A histidine flanked by arginines stands out in the binding site of the target, a DUF5818 domain-containing protein from Sphingomonadaceae. The binder is a nanobody, and both chains are numbered sequentially. All structures and binding effects here are computed and await experimental confirmation.

Target: MPMGTRHTVTGILHWDDRQGLYRLDVATGGYWFAHLPRRARHLPGRKVTVEGIRSGFNLLTVRTIIAIDGVKVKPPWFVRLRRFLARRPA

Starting nanobody: EVKLVESGGGLVQPGGSLRLSCAASGSIFNILIMGWYRQTPGKQRDLVADILINGNTRYGDSVKGRFTISRDNTKNTVYLQMNSLKPEDTAVYYCYGLVDSDDEYWGQGTQVTVSS

Co-folded model of the target and the binder:
């Protein structure tokens, strides 16, 4: 099967010590195990909205964090532009 | 590029109070999360408190009810009011900021020592 479908998921983020993975508990029931960027280590306990690709049984490889506790996060293109500008001399 | 500068650490007796400040400077858009971690030698950094740009707060279990985090978005500054300090609170306190989905920044650390 080629790369899985794209999903946007909102849930309470937890770190699952036993699996060594993040878990998103969805309000309607169910959950996803997830791979997230390292900055996500600050997020367990918060409600997040993420976009990712299904990369295994009930596993999401997250590409983008869209919102944290209802606050929209800057999109990746904006982050890349800001990084580009920050590397330039004043 | 964001620079975080901490102040307010020091030596205090048990039961005392300290107020930490951390000011962010540089090319600042929205600092999504600002907060504090602490570290004792040989241990990992532990969350003390953080605060989202909308004011939502989160506290570590050992500091709930004793510490209060706040932020002034006009100054891009986060404050940690530490009351009822205990020897167990002795640590290096690090400010951190999550500027956007990809970038986190850390301060240099400030020592807090609670001892008789």
């Amino acid at each position: 099967m080629p790369m899985g479908t794209r999903h946007t998921v909102t849930g309470i983020l937890h770190w699952d010590d036993r699996q060594g993975l993040y878990r998103l508990d969805v309000a309607t029931g169910g959950y996803w195990f997830a791979h997230l960027p390292r900055r996500a280590r600050h997020l367990p306990g918060r409600k997040v909205t993420v976009e990712g690709i299904r990369s295994g049984f009930n596993l999401l490889t997250v590409r983008t964090i869209i919102a944290i506790d209802g606050v929209k996060v800057k999109p990746p293109w904006f982050v890349r532009l800001r990084r580009f500008l920050a590397r330039r001399p004043a | 590029e964001v620079k975080l500068v901490e102040s307010g650490g020091g030596l205090v007796q048990p039961g005392g109070s300290l107020r930490l400040s951390c000011a962010a400077s540089g090319s600042i858009f929205n600092i999504l999360i600002m907060g504090w971690y602490r570290q004792t030698p040989g241990k990992q950094r532990d969350l003390v408190a953080d605060i989202l740009i909308n004011g939502n707060t989160r506290y570590g279990d050992s500091v709930k009810g004793r510490f209060t985090i706040s932020r002034d978005n006009t100054k891009n500054t986060v404050y940690l009011q530490m009351n009822s300090l205990k020897p167990e609170d002795t640590a290096v306190y690090y400010c951190y900021g999550l500027v956007d989905s990809d970038d986190e920044y850390w301060g240099q650390g400030t020592q807090v020592t609670v001892s008789s």

That histidine, target H42, meets binder Y37, R58, Y96, E104 and W106. Acidic binder residues pair with target arginines, while binder L32 and L52 cover a hydrophobic patch formed by target I68, V71 and V73. Each design mutates the template, the best binder so far.

If I introduce D102→W in CDR3, does binding go down?

Result: No, predicted binding goes up. The aspartate's salt bridge to target R39 gives way to an indole that lies against target R39, L43, I65, I68, V73 and P76 and hydrogen-bonds to the K74 backbone. Burying this surface probably outweighs the lost charge pair. This becomes the template.

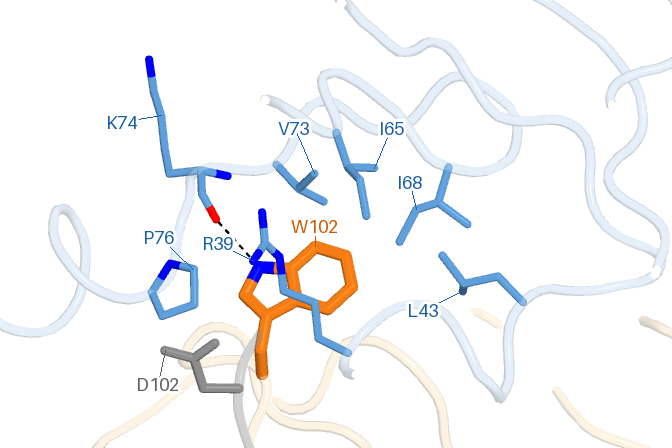
D102→W near target R39, I65 and K74, with the old side chain gray, the new one orange and the target blue. Each close-up shows one of several predicted models, with close polar atoms joined by dashes; a bond that most other predictions lack is treated as absent in the text.

Will F29→W/D50→W/R58→F let the binder engage the target more strongly?

Result: No, far less strongly in the model, which finds no reliable pose. In the template, CDR1's F29 touches target V79 and R83. In CDR2, D50 pairs with target R46, and R58 hydrogen-bonds to the backbone of target H42 and P44. Aromatics are poor substitutes for these polar links, though no mutation can be blamed alone.

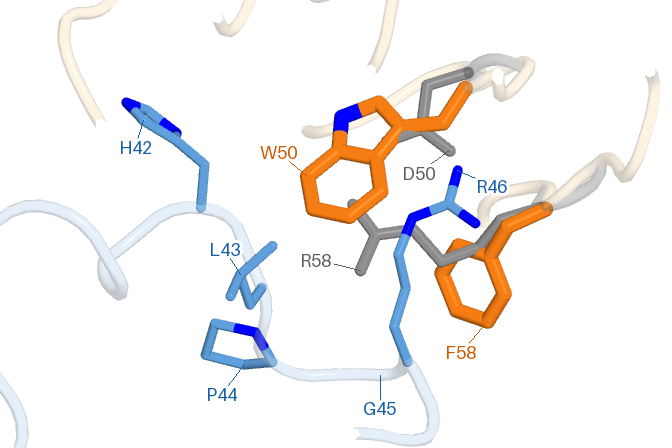
R58→F and D50→W laid onto the template's pose, near target H42, P44 and R46.

Would F29→Y/R58→S/E104→A be a stronger or a weaker candidate for binding?

Result: Much weaker, the prediction suggests, with no dependable placement. Serine is probably too short for R58's backbone bonds, and alanine cannot keep the links from CDR3's E104 to target R41 and H42.

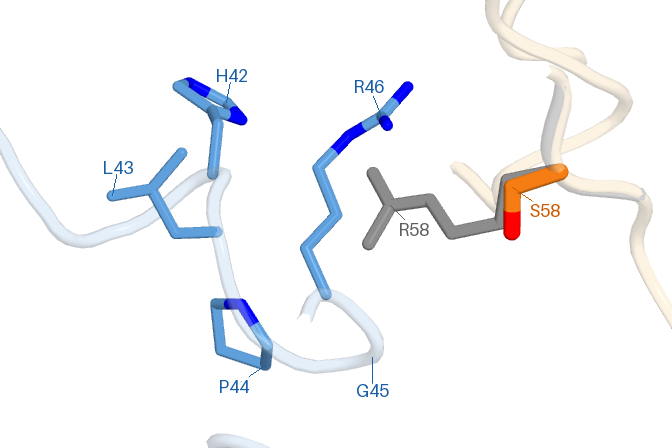
R58→S laid onto the template's pose, near target H42 and P44.

What happens to binding when the binder carries D50→Y/L52→Y/S101→N?

Result: Predicted binding deteriorates sharply, and the pose is uncertain. Binder S101 makes little contact in the template, so the likelier causes lie in CDR2: losing the charge facing target R46, or crowding target I68 and V71, where L52 rests.

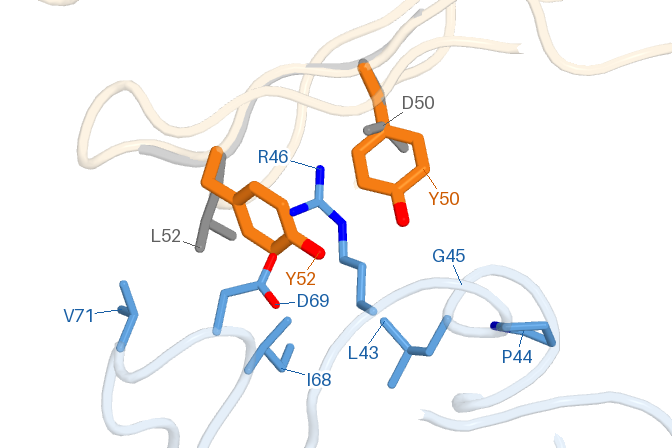
L52→Y and D50→Y laid onto the template's pose, near target R46, I68 and V71.

If I introduce D50→E/L52→I/R58→L, does binding go down?

Result: Yes, it is predicted to drop steeply, and no trustworthy complex emerges. The first two mutations preserve chemistry but alter reach or branching, while leucine cannot supply R58's hydrogen bonds. Their effects cannot be separated.

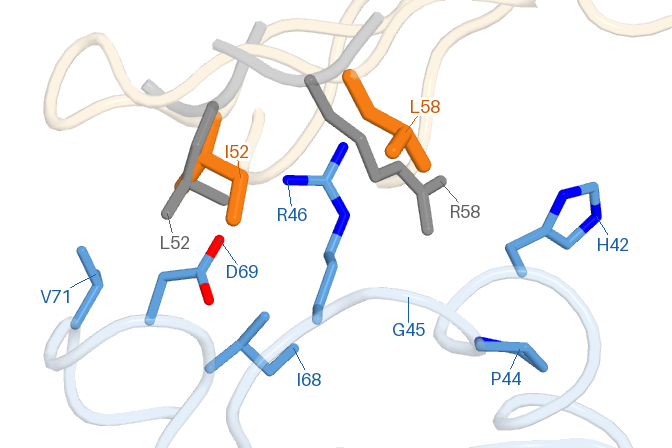
L52→I and R58→L near target H42, R46, I68 and V71.

Will D100→G in CDR3 let the binder engage more strongly?

Result: No, less strongly, as modelled. Both residues only graze the target, but binder W102 leaves target L43, I68 and V73 and picks up P37. Glycine's flexibility may let the loop reposition the tryptophan.

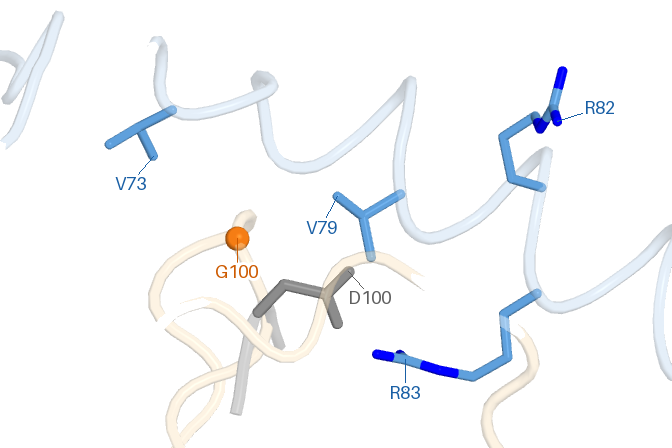
D100→G near target V73, V79, R82 and R83.

Would L32→D in CDR1 make a stronger or a weaker candidate?

Result: Far weaker, by prediction, with no settled pose. The leucine rests on target V73, and in this template a carboxylate there may shed water without finding a compensating partner.

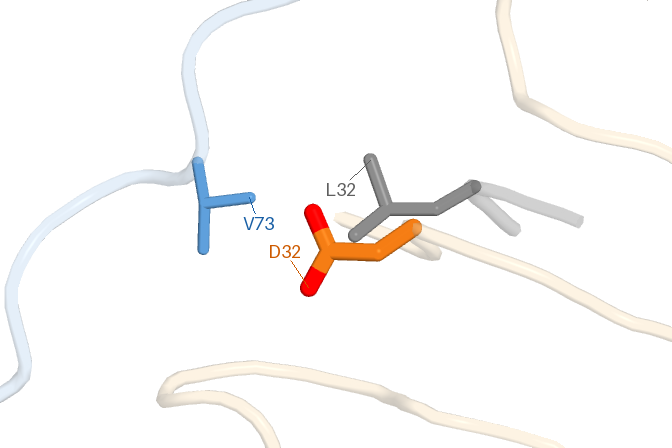
L32→D beside target V73.

What happens to binding with N56→E/D100→M/D103→Y?

Result: Computed binding deteriorates greatly, leaving the pose unresolved. CDR2's N56 hydrogen-bonds to target D69, which a glutamate could repel. Binder D100 and D103 have little or no contact in the template, but replacing them removes negative charge near a basic surface.

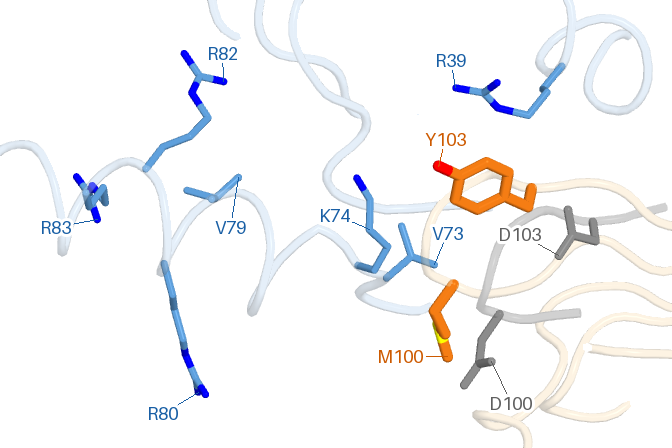
D100→M and D103→Y near target K74, V79, R82 and R83.

If I introduce I33→L in CDR1, does binding go down?

Result: Yes, predicted binding drops. Isoleucine brushes target L43 and R46, leucine brushes only R46, and binder I53 gains contact with target V71. These small differences do not explain the decline.

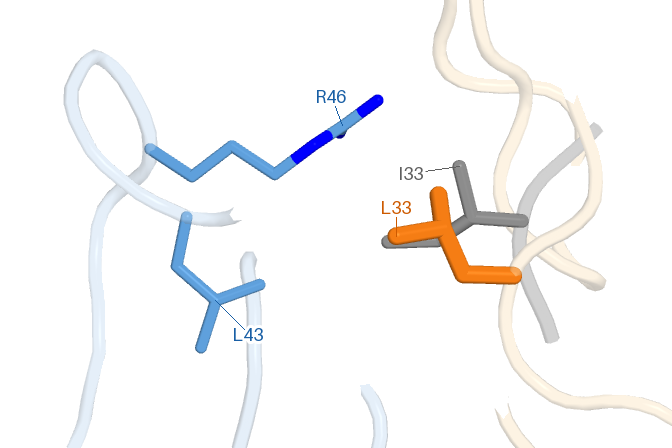
I33→L near target L43 and R46.

Will I53→L/N56→P/S101→Q let the binder engage more strongly?

Result: No, much less strongly in the model. Binder residue 53 stays peripheral, and Q101 gains hydrogen bonds to target T64 and the I65 backbone. However, proline gives up the hydrogen bond to target D69, and binder W102 loses target R39, L43 and I68. The new bonds apparently fail to repay these losses.

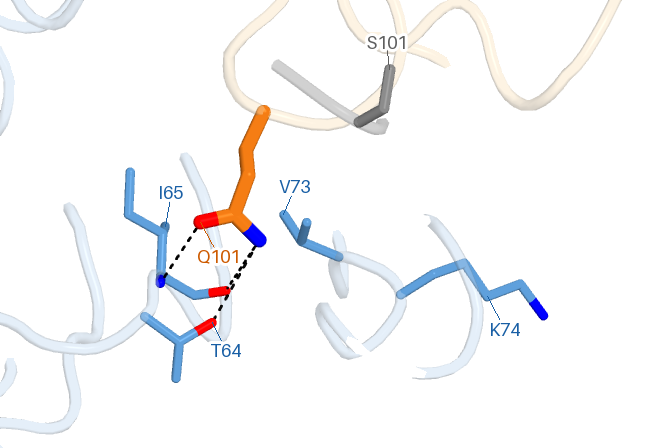
S101→Q near target T64, I65 and V73.

Would L52→Q be a stronger or a weaker candidate?

Result: Much weaker, it seems from the prediction, which cannot place the binder reliably. This mutation isolates position 52, where a polar amide is probably a poor replacement for leucine against target I68 and V71.

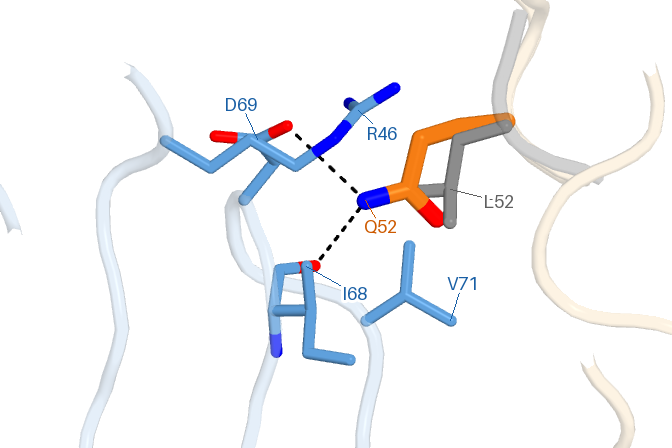
L52→Q near target I68, D69 and V71.

What happens to binding when the binder carries N30→F/L52→M/D103→N?

Result: It is expected to deteriorate severely. Methionine keeps target I68 and V71 and adds R46, binder F30 reaches target K74, and N103 has no steady partner. Binder W102 loses target I68 and binder F29 loses target R83, but other contacts form, so the cause is unclear.

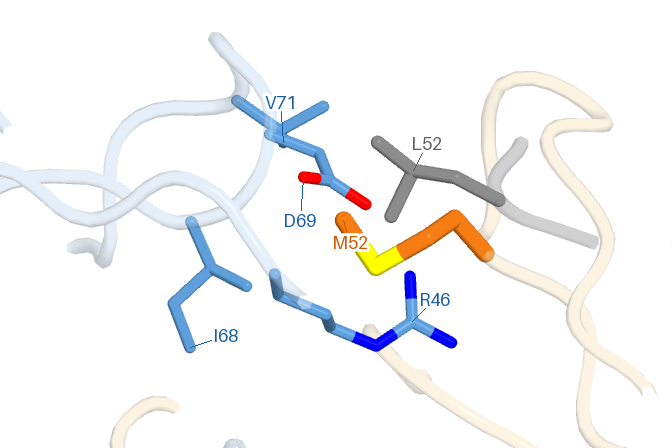
L52→M near target R46, I68 and V71.

If I introduce L32→D/I33→L/D100→G, does binding go down?

Result: No, predicted binding rises greatly, although each mutation alone lowers it. The pose shifts. Binder D32 keeps the contact with target V73 and gains both a salt bridge and a backbone hydrogen bond with target K74, which binder F29 and N30 now also engage. Binder L33 settles against target H42, while G100 makes only glancing contact. Plausibly the combination permits a pose in which the carboxylate finds a partner. This becomes the template.

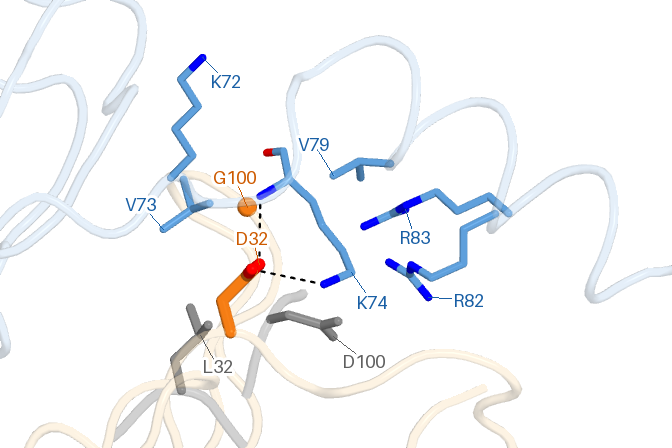
L32→D and D100→G near target V73, K74 and V79.

Will F29→S/D32→Y/S101→A let the binder engage more strongly?

Result: No, far less strongly, as computed. Serine loses F29's packing against target K74, F78 and R82. Tyrosine keeps the backbone bond to target K74 but not the salt bridge, and alanine lacks the hydroxyl that S101 now offers the target I65 backbone. Any of these losses could contribute.

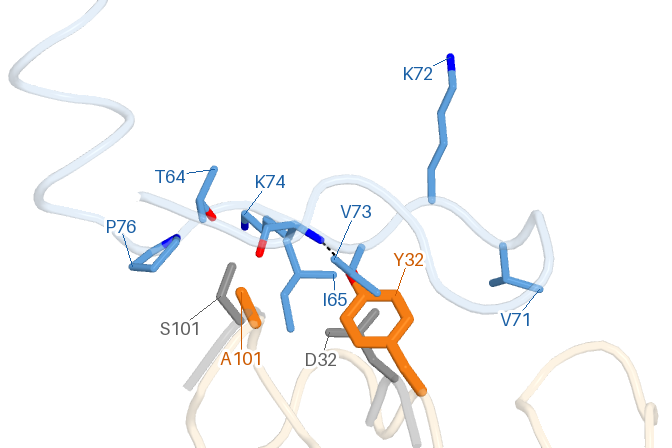
D32→Y and S101→A near target I65, V73 and K74.

Would S101→I be a stronger or a weaker candidate?

Result: Weaker, the model suggests. Isoleucine touches target P37 and I65, and its backbone bonds to target R39, but serine's hydrogen bond to the I65 backbone disappears. Neighbouring W102 also loses target L36 and R38. A small hydroxyl seems to suit this position better than bulk.

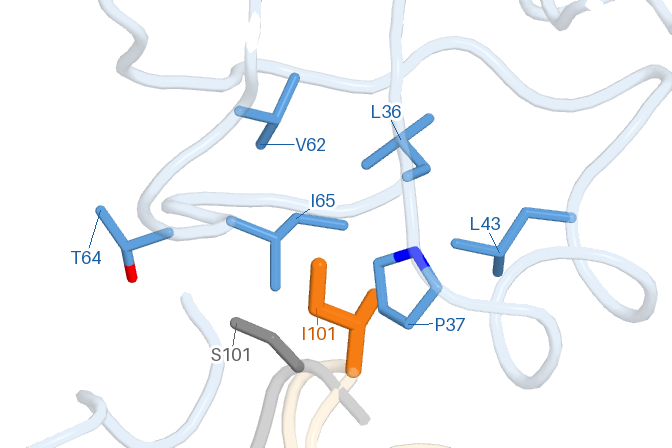
S101→I near target L36, P37 and I65.

What happens to binding when the binder carries W102→D?

Result: Predicted binding deteriorates. The restored aspartate pairs with target R38 but gives up tryptophan's packing against target L36, P37 and I65 and its bond to the R63 backbone. In this pose too, broad burial appears worth more than a salt bridge.

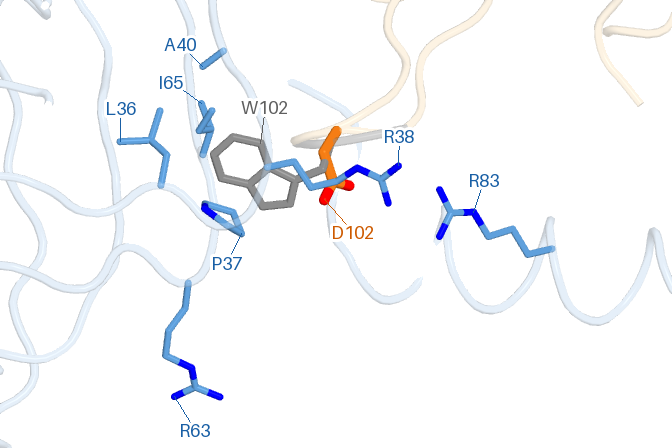
W102→D near target L36, P37, R38 and I65.

If I introduce D50→Y/I53→L/D103→Y, does binding go down?

Result: Yes, computed binding drops heavily, and no credible pose remains. Binder I53 is peripheral, but D50 pairs with target R46, and D103 now pairs with target R82 and R83. Losing these charges is the likely cause, though their shares are unknown.

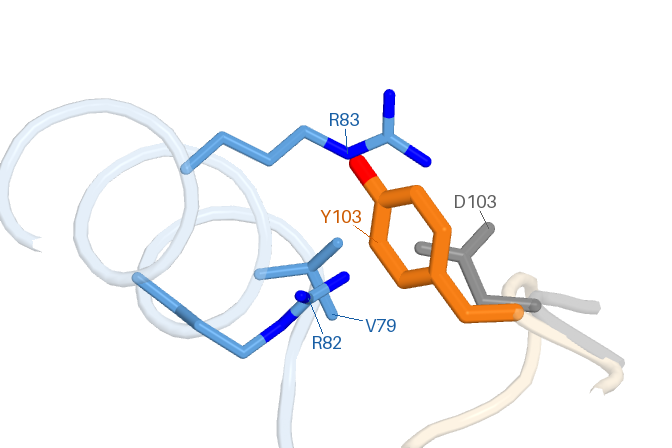
D103→Y laid onto the template's pose, near target V79, R82 and R83.

The best design overall carries L32→D/I33→L/D100→G/D102→W. It is predicted to bind far better than the start, with a confidently modelled interface.

Final nanobody: EVKLVESGGGLVQPGGSLRLSCAASGSIFNIDLMGWYRQTPGKQRDLVADILINGNTRYGDSVKGRFTISRDNTKNTVYLQMNSLKPEDTAVYYCYGLVGSWDEYWGQGTQVTVSS

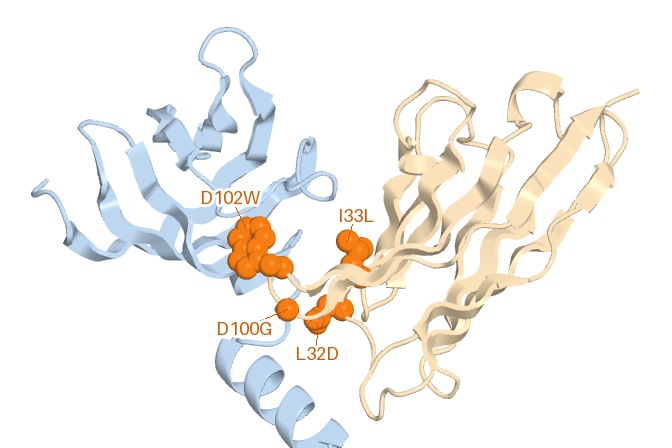
The final complex, with the target pale blue, the binder pale orange and the mutated side chains as orange spheres.

Against this target, the predictions favor well-placed acids combined with hydrophobic packing. Binder D32, D50 and D103 face target K74, R46 and the R82–R83 pair, respectively, although D32 is favored only in the design that also brings L33 and G100. The clearest single-position preferences are binder W102, against target L36, P37, R38 and I65, and binder L52, against target I68 and V71. A small hydroxyl at binder 101 suits the target I65 backbone. Binder F29 lies on target F78, and binder L33, R58, Y96 and L98 surround target H42; F29, D50, R58 and D103 are tested only in combinations.

The predictions disfavor a polar amide at binder 52, bulk at 101, aspartate at 102 and combinations that replace D50 or R58. They also caution against discarding a mutation on its lone result, since its value can depend on its companions and the pose they produce.